User: How can a nanobody grip a surface where a run of glutamates lies beside exposed aromatic and aliphatic side chains? Charged groups give up water reluctantly, while nonpolar ones favor burial. The target is a phage head completion protein from Bacilli, possibly just one domain of it.

Target: MRTWIVFFKYKPIEGPEPGEEEEEELFGCWAKVDQVWSKDVELAKSNGTLTDVTITIRDPQGDYYPSNKDHITISAPQYQNVTFNVKHIQPDMQNKDFIKVIAEVMS

Starting nanobody: EVQLVESGGGVVQPGGSLRLSCVASRISVRRRVMAWYRQTPGNQRDWLATIMRKGSTYYADSVKGRFTVSRDNAKNTVYLQMNSLRPEDTALYYCRDELRHYWGQGTLVTVSS

Modelled complex:
Amino acid sequence: MRTWIVFFKYKPIEGPEPGEEEEEELFGCWAKVDQVWSKDVELAKSNGTLTDVTITIRDPQGDYYPSNKDHITISAPQYQNVTFNVKHIQPDMQNKDFIKVIAEVMS
Amino acid sequence: EVQLVESGGGVVQPGGSLRLSCVASRISVRRRVMAWYRQTPGNQRDWLATIMRKGSTYYADSVKGRFTVSRDNAKNTVYLQMNSLRPEDTALYYCRDELRHYWGQGTLVTVSS
């Protein structure tokens, strides 16, 4: 099951106008999104991982490299109105064409 | 302050076509990732289509080939062209600024024989 996601960052608006930051899209792609399940609920609570998601995407290679400073929106219904922060990125050890992005809810 | 106003909904027969419009104020659609969603009673809103800042478009499998998202920067408007409509396309259709989570109020589409 796949859904559309968008990676983005915030950047200051340049120019004479005082203003809030502007979102700059970095990359859009199809993704499989899984909520992180933990055998140990107490450990998950202490690490703040109860709301984390694991996002599996095809490795963008040179087109984009995700950073832990980046943010994500997910088009699936359960994540509407939620922005995520990228926590870390790791290779998918089972499928080398893919990477896993661990992300947490941004308040 | 920011407003997204959808229009163009109505009653249409199966196989028919409609074009929905989303007029934005206080933001420029040119610089936004904009999307269309729909909702039936008792269900969550389903994503349909996204148009990226650079103009690339992406579609849910259920509507790919039938729906086309586009925008007109001069009119600050995003469109959803819906062709080959089916009864299951009956829903309230919403426009959204994807990254900032602004939503319109929706426009109703009814596909009924």

Model: The starting design offers both kinds of chemistry. All structures and binding effects here are computed, so experiments might show something different. Numbering runs sequentially along each chain, without an antibody scheme.

The binder's Arg31, Arg32 and Arg100 form salt bridges with the target's Glu22 and Glu23. Binder Met52 and Leu99 meet the nonpolar patch around target Val6, while framework residues lie against target Trp4, Trp30 and the loop around Gln80.

User: What happens with V33K and L99M?

Model: Together they are expected to hurt badly. In the parent sequence, Val33 in CDR1 rests against target Glu25, and Leu99 in CDR3 against target Val6, Phe8, Glu23 and Thr73. The variant has no reliable placement on the target. Both mutations exchange a branched side chain for a longer, flexible one, but their effects cannot be separated.

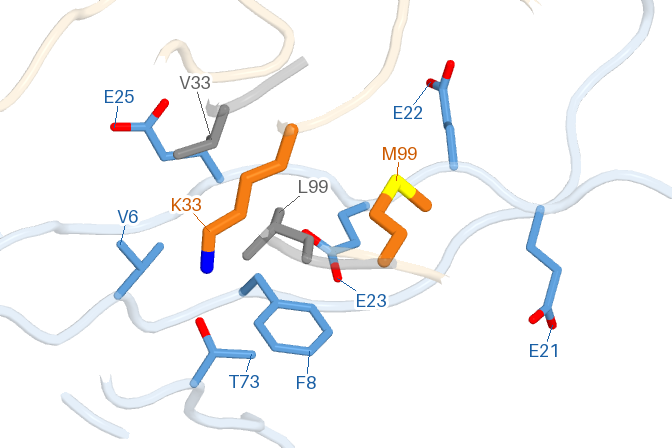
V33K and L99M near target Val6, Phe8, Glu23 and Glu25, with old side chains gray, new ones orange and target residues blue. Only one of the repeated predictions is pictured each time, with dashes for its possible hydrogen bonds; the description keeps to bonds found in a majority of the models.

User: And V29F with R32N, both in CDR1?

Model: This pair is expected to help. Position 29 makes no lasting contact as either residue. Position 32 loses its salt bridge to target Glu23, and the asparagine only grazes target Glu25. Elsewhere, binder Val33 reaches target Val6 and binder His101 reaches target Thr73, although Leu99 leaves that threonine and Arg53 and Arg100 lose hydrogen bonds to the target's backbone. The contacts do not clearly explain the gain, and neither mutation can claim it alone. Both enter the parent sequence.

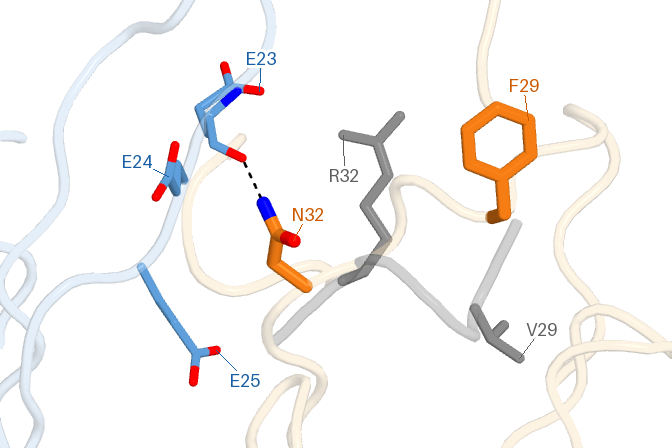
R32N and V29F, with target Glu23, Glu24 and Glu25.

User: What does N32Y do?

Model: It is expected to make little difference. The tyrosine brushes target Glu22 and Glu23 instead of Glu25, and binder Arg100 loses its salt bridge to Glu23. Neither residue at position 32 engages much in this setting. Asn32 stays.

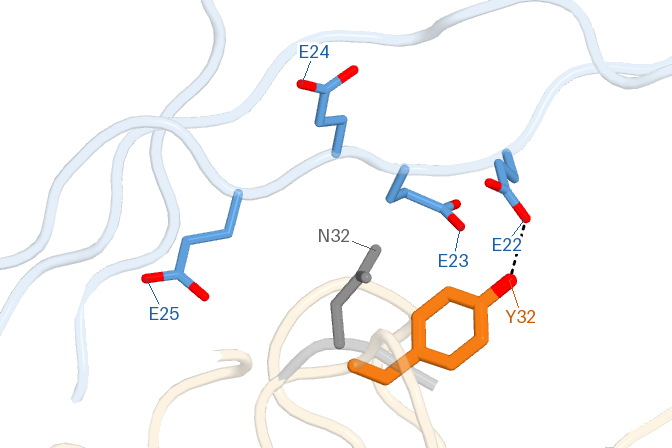
N32Y beside target Glu22 through Glu25.

User: How about M52Y with E98H?

Model: That combination is expected to hurt severely. Met52 in CDR2 lies across target Trp4, Val6 and Glu25, and Glu98 in CDR3 hydrogen-bonds to target Thr73. No trustworthy complex emerges for the variant. A rigid ring may fit poorly where methionine can bend, though the histidine could equally be responsible.

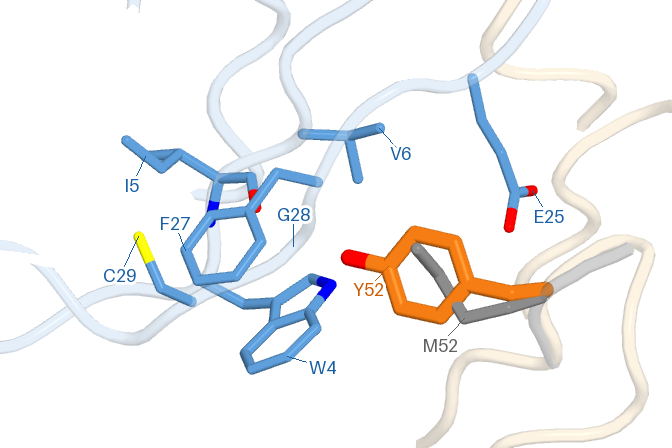
M52Y near target Trp4, Val6 and Glu25, with the variant overlaid on the earlier design's pose.

User: What about R96L and H101L in CDR3?

Model: They are expected to hurt a great deal. Both original residues hydrogen-bond to the backbone of target Gln80, and His101 also bonds to target Thr83 and rests on Thr73 and Asn81. Leucine side chains cannot make such bonds. The nanobody adopts a different pose, with neither leucine in steady contact.

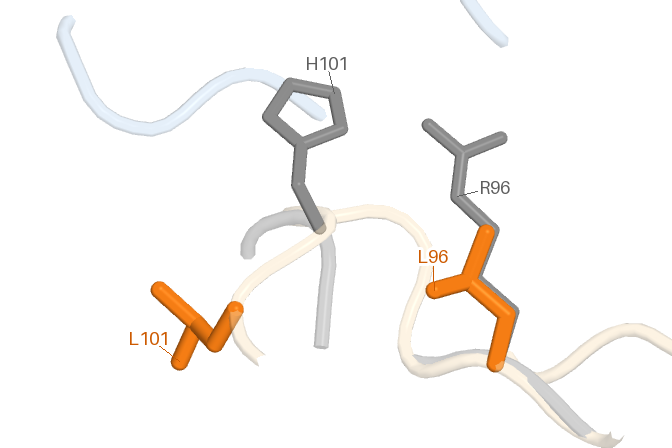
H101L and R96L, with the old binder overlaid on the new pose and no target residue near enough to draw.

User: Suppose the mutations are Y59W and R100P?

Model: Expect them to hurt sharply. Tyr59 in CDR2 only skims target Trp30, while Arg100 in CDR3 lies along target Glu23 and pairs with its charge. The variant binds in another predicted orientation, with Pro100 against target Gln80 and Trp59 making no lasting contact. Proline removes the charge and constrains the loop, which may contribute.

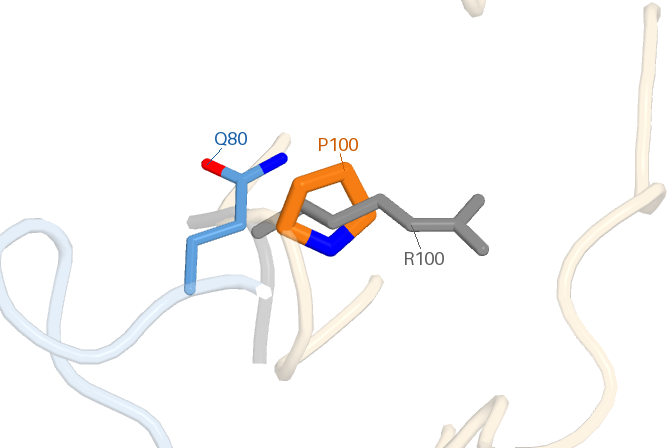
R100P beside target Gln80, with the old binder overlaid on the new pose.

User: And M52K with H101S?

Model: These are expected to hurt heavily, leaving no dependable pose. Lysine would bring a charge toward target Trp4 and Val6, and serine is probably too short to span target Thr73, Asn81 and Thr83 as histidine does. Either could account for the loss.

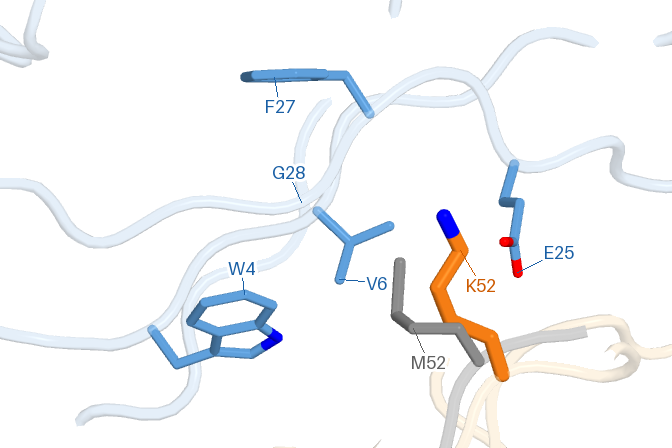
M52K near target Trp4, Val6 and Glu25, with the variant overlaid on the earlier design's pose.

User: What does V33A do?

Model: It is expected to help. Valine packs against target Val6 and Glu25, whereas Ala33 hydrogen-bonds to Glu25 through its own backbone. Binder Asn32 also settles against Glu25, although Arg100 loses its salt bridge to target Glu23. The smaller side chain probably lets CDR1 approach the acidic strand more closely. V33A joins the parent sequence, in which Asn32 now hydrogen-bonds to the backbone of Glu23 and Glu25.

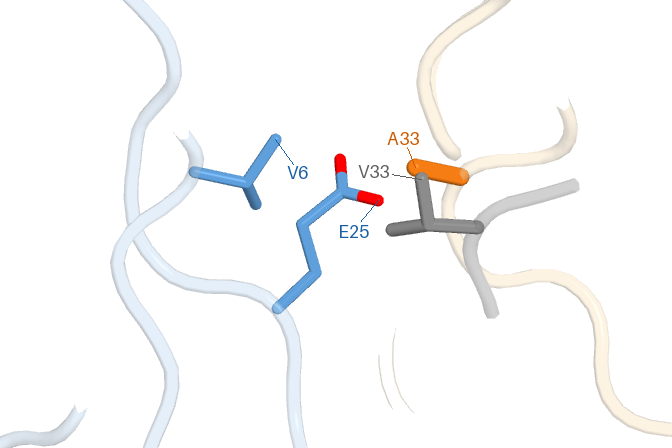
V33A with target Val6 and Glu25.

User: How does M52N fare?

Model: On its own, it is expected to hurt greatly. The methionine's packing on target Trp4, Val6 and Glu25 gives way to an uncertain placement. Asparagine is short and polar, so this patch seems to want a longer, nonpolar chain, consistent with the earlier tyrosine and lysine variants.

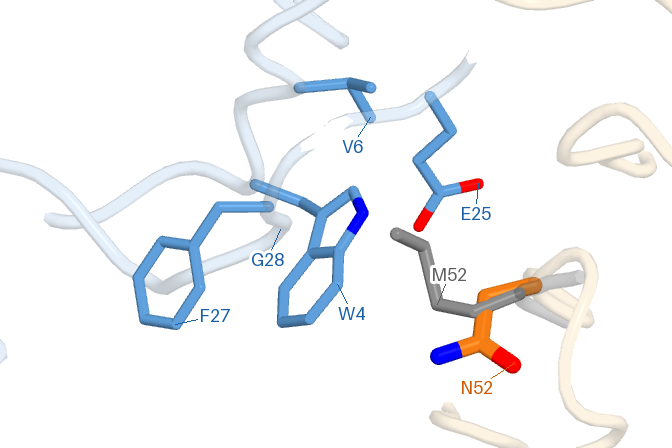
M52N near target Trp4, Val6 and Glu25.

User: And H101D?

Model: It is expected to hurt substantially, and the complex cannot be modelled with confidence. His101 packs on target Thr73 and Asn81 and hydrogen-bonds to Thr83. Aspartate, like leucine and serine before it, lacks a flat ring that can both pack and bond. Its charge may also be unwelcome on an acidic target.

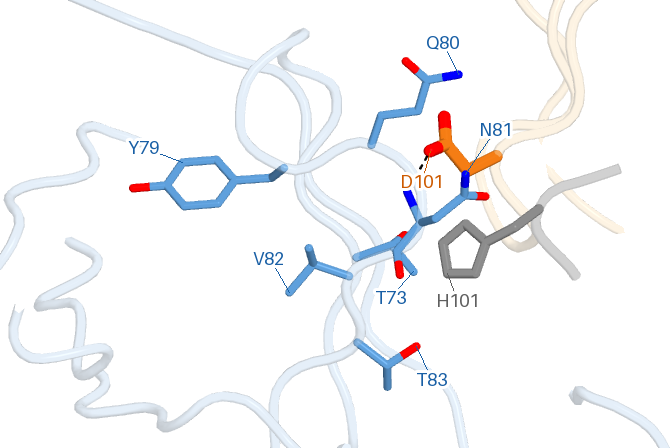
H101D near target Thr73, Asn81 and Thr83.

User: What about N32L with R53W?

Model: The pair is expected to hurt considerably. Leu32 merely grazes target Glu25, without asparagine's bonds to the target's backbone. In CDR2, Trp53 keeps arginine's packing and main-chain hydrogen bond to Glu25, but loses the positive charge. Binder Met52 also leaves target Trp4, and binder Arg31 nears the like-charged target Lys11. The lost bonds are a plausible cause, though neither mutation is isolated.

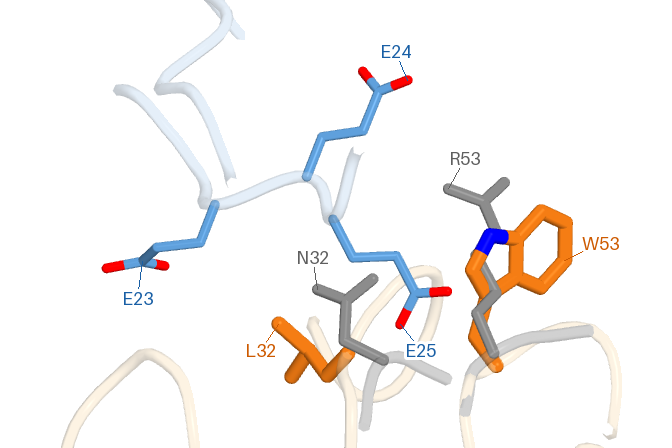
N32L and R53W with target Glu23, Glu24 and Glu25.

User: And R53P with Y58R, both in CDR2?

Model: They are expected to hurt badly, with no credible pose remaining. Arg53 bonds through its backbone to target Glu25, and Tyr58 packs on target Trp4. Proline has no backbone NH to donate, and arginine replaces an aromatic ring with a charged chain, so both contacts may suffer.

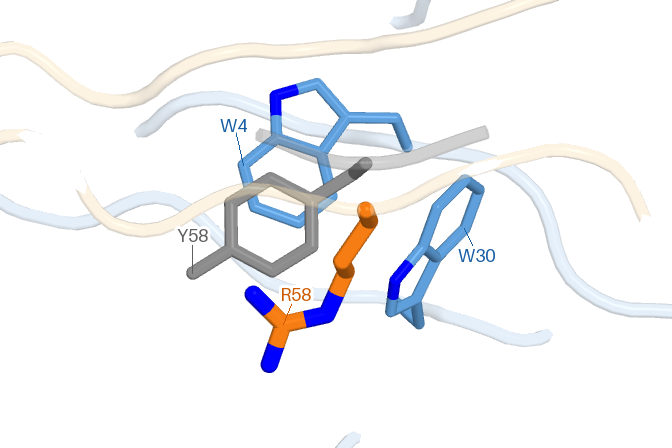
Y58R near target Trp4 and Trp30.

User: What does E98R do?

Model: It is expected to hurt severely. Glu98 only lightly touches target Thr73 and Ser75, yet the arginine variant has no reliable placement. Such faint contacts do not explain the loss. Arginine might crowd the interface or disturb CDR3.

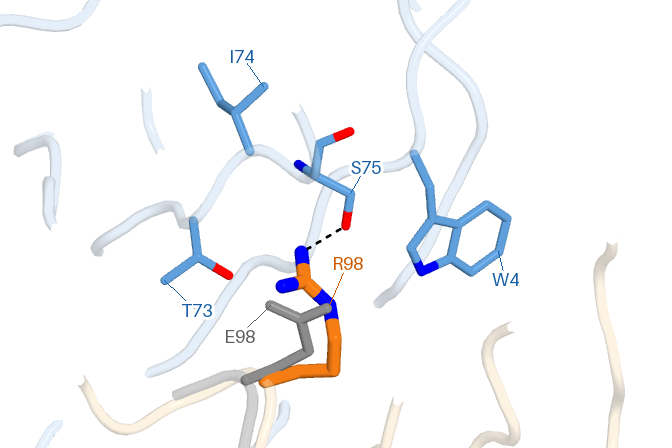
E98R near target Trp4, Thr73 and Ser75.

User: How about Y59N with R100T?

Model: Together they are expected to hurt markedly. Asn59 still skims target Trp30, and Thr100 packs on target Glu23 as arginine does. Binder Glu98 gains a backbone hydrogen bond to target Thr73, but binder Asn32 loses its bond to Glu23 and its packing on Glu25. That loosening of CDR1 may matter.

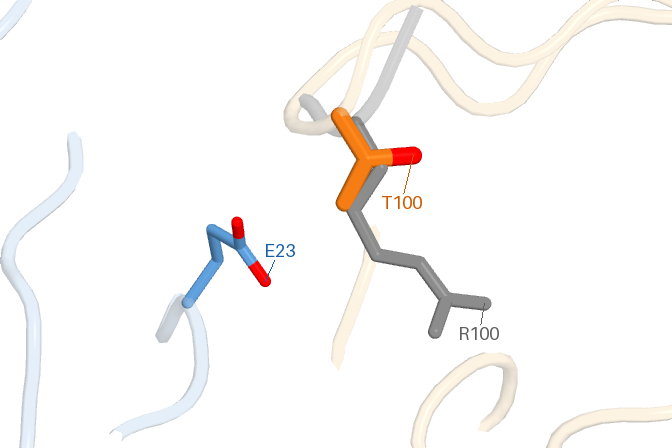
R100T beside target Glu23.

User: What happens with N32K?

Model: It is expected to hurt a lot. Lys32 packs on target Glu23 and forms a salt bridge with it, and binder Arg100 regains its own. However, asparagine's bonds to the target's backbone disappear, and binder Arg31 approaches target Lys11. With Ala33 present, those hydrogen bonds appear more valuable than added charge pairing.

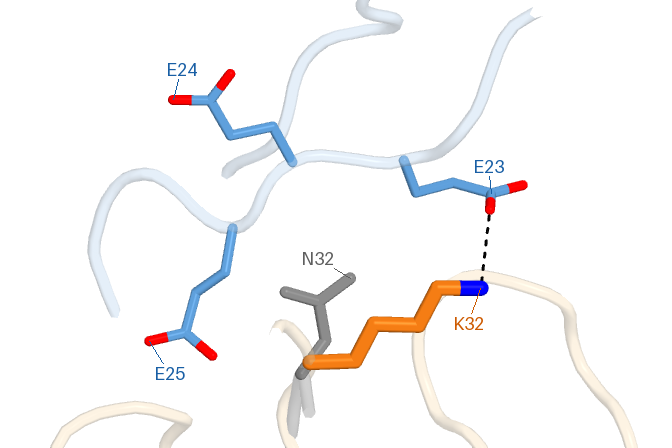
N32K with target Glu23, Glu24 and Glu25.

User: And R100N?

Model: This mutation is expected to hurt strongly. Asn100 hydrogen-bonds to target Glu23 where arginine packs against it. In CDR1, Arg31 takes over from Arg30 at target Glu22, and Asn32 loses its bond to the backbone of Glu23. As the proline and threonine variants also hint, the long, positive side chain may help hold the nanobody against this strand.

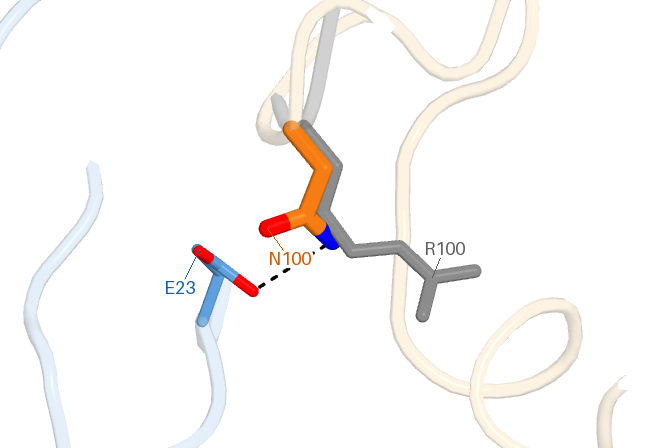
R100N beside target Glu23.

User: What about Y59L?

Model: It is expected to leave binding about the same. Leucine skims target Trp30 just as tyrosine does, and binder Glu98 gains a hydrogen bond to target Thr73. Position 59 seems peripheral, and the parent sequence keeps Tyr59.

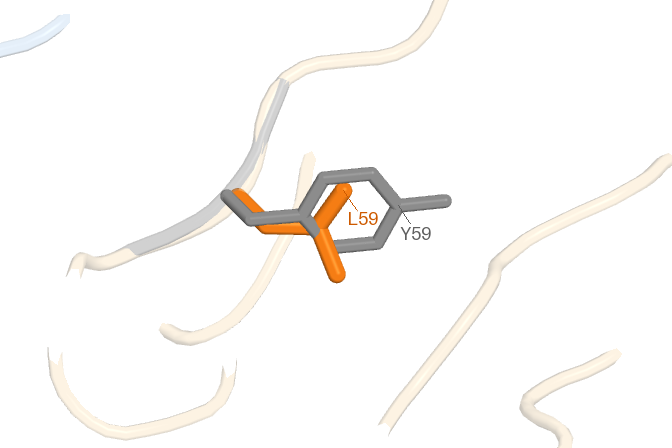
Y59L, with no target residue near enough to draw.

User: Which design comes out best overall?

Model: The one carrying V29F, R32N and V33A. It is predicted to bind far better than the start, with a confidently modelled interface.

Its sequence: EVQLVESGGGVVQPGGSLRLSCVASRISFRRNAMAWYRQTPGNQRDWLATIMRKGSTYYADSVKGRFTVSRDNAKNTVYLQMNSLRPEDTALYYCRDELRHYWGQGTLVTVSS

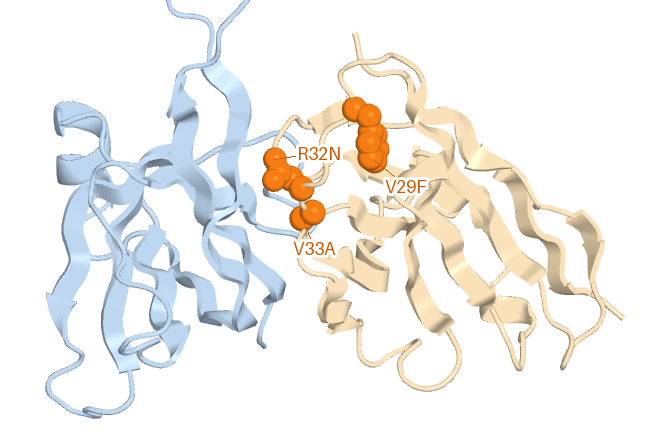
The whole final complex, with the target pale blue, the binder pale orange and side chains that differ from the start as orange spheres.

User: So what does this target want from a binder?

Model: Along the acidic strand, the predictions favor a close, hydrogen-bonded fit. That means a small residue at binder position 33 and, alongside it, asparagine at 32 to reach the backbone of target Glu23 and Glu25. Binder Arg53 also bonds to Glu25, Arg100 lies along Glu23, and Arg30 pairs with Glu22 and Glu23.

Over target Trp4, Val6 and Phe8, they favor nonpolar packing from the binder's Met52, supported by Leu99 and Tyr58. Near target Thr73, Asn81 and Thr83, they favor histidine at 101. The binder's framework completes the interface, with Trp47 on target Trp4 and Trp30, Tyr37 and Trp103 on target Gln80, and Asp61 paired with target Arg2, though none of these is varied.

The predictions argue against a short polar residue at 52, aspartate at 101 and losing the arginine at 100. They also discourage adding positive charge simply because the target is acidic, since lysine at 32 and arginine at 98 are each expected to hurt.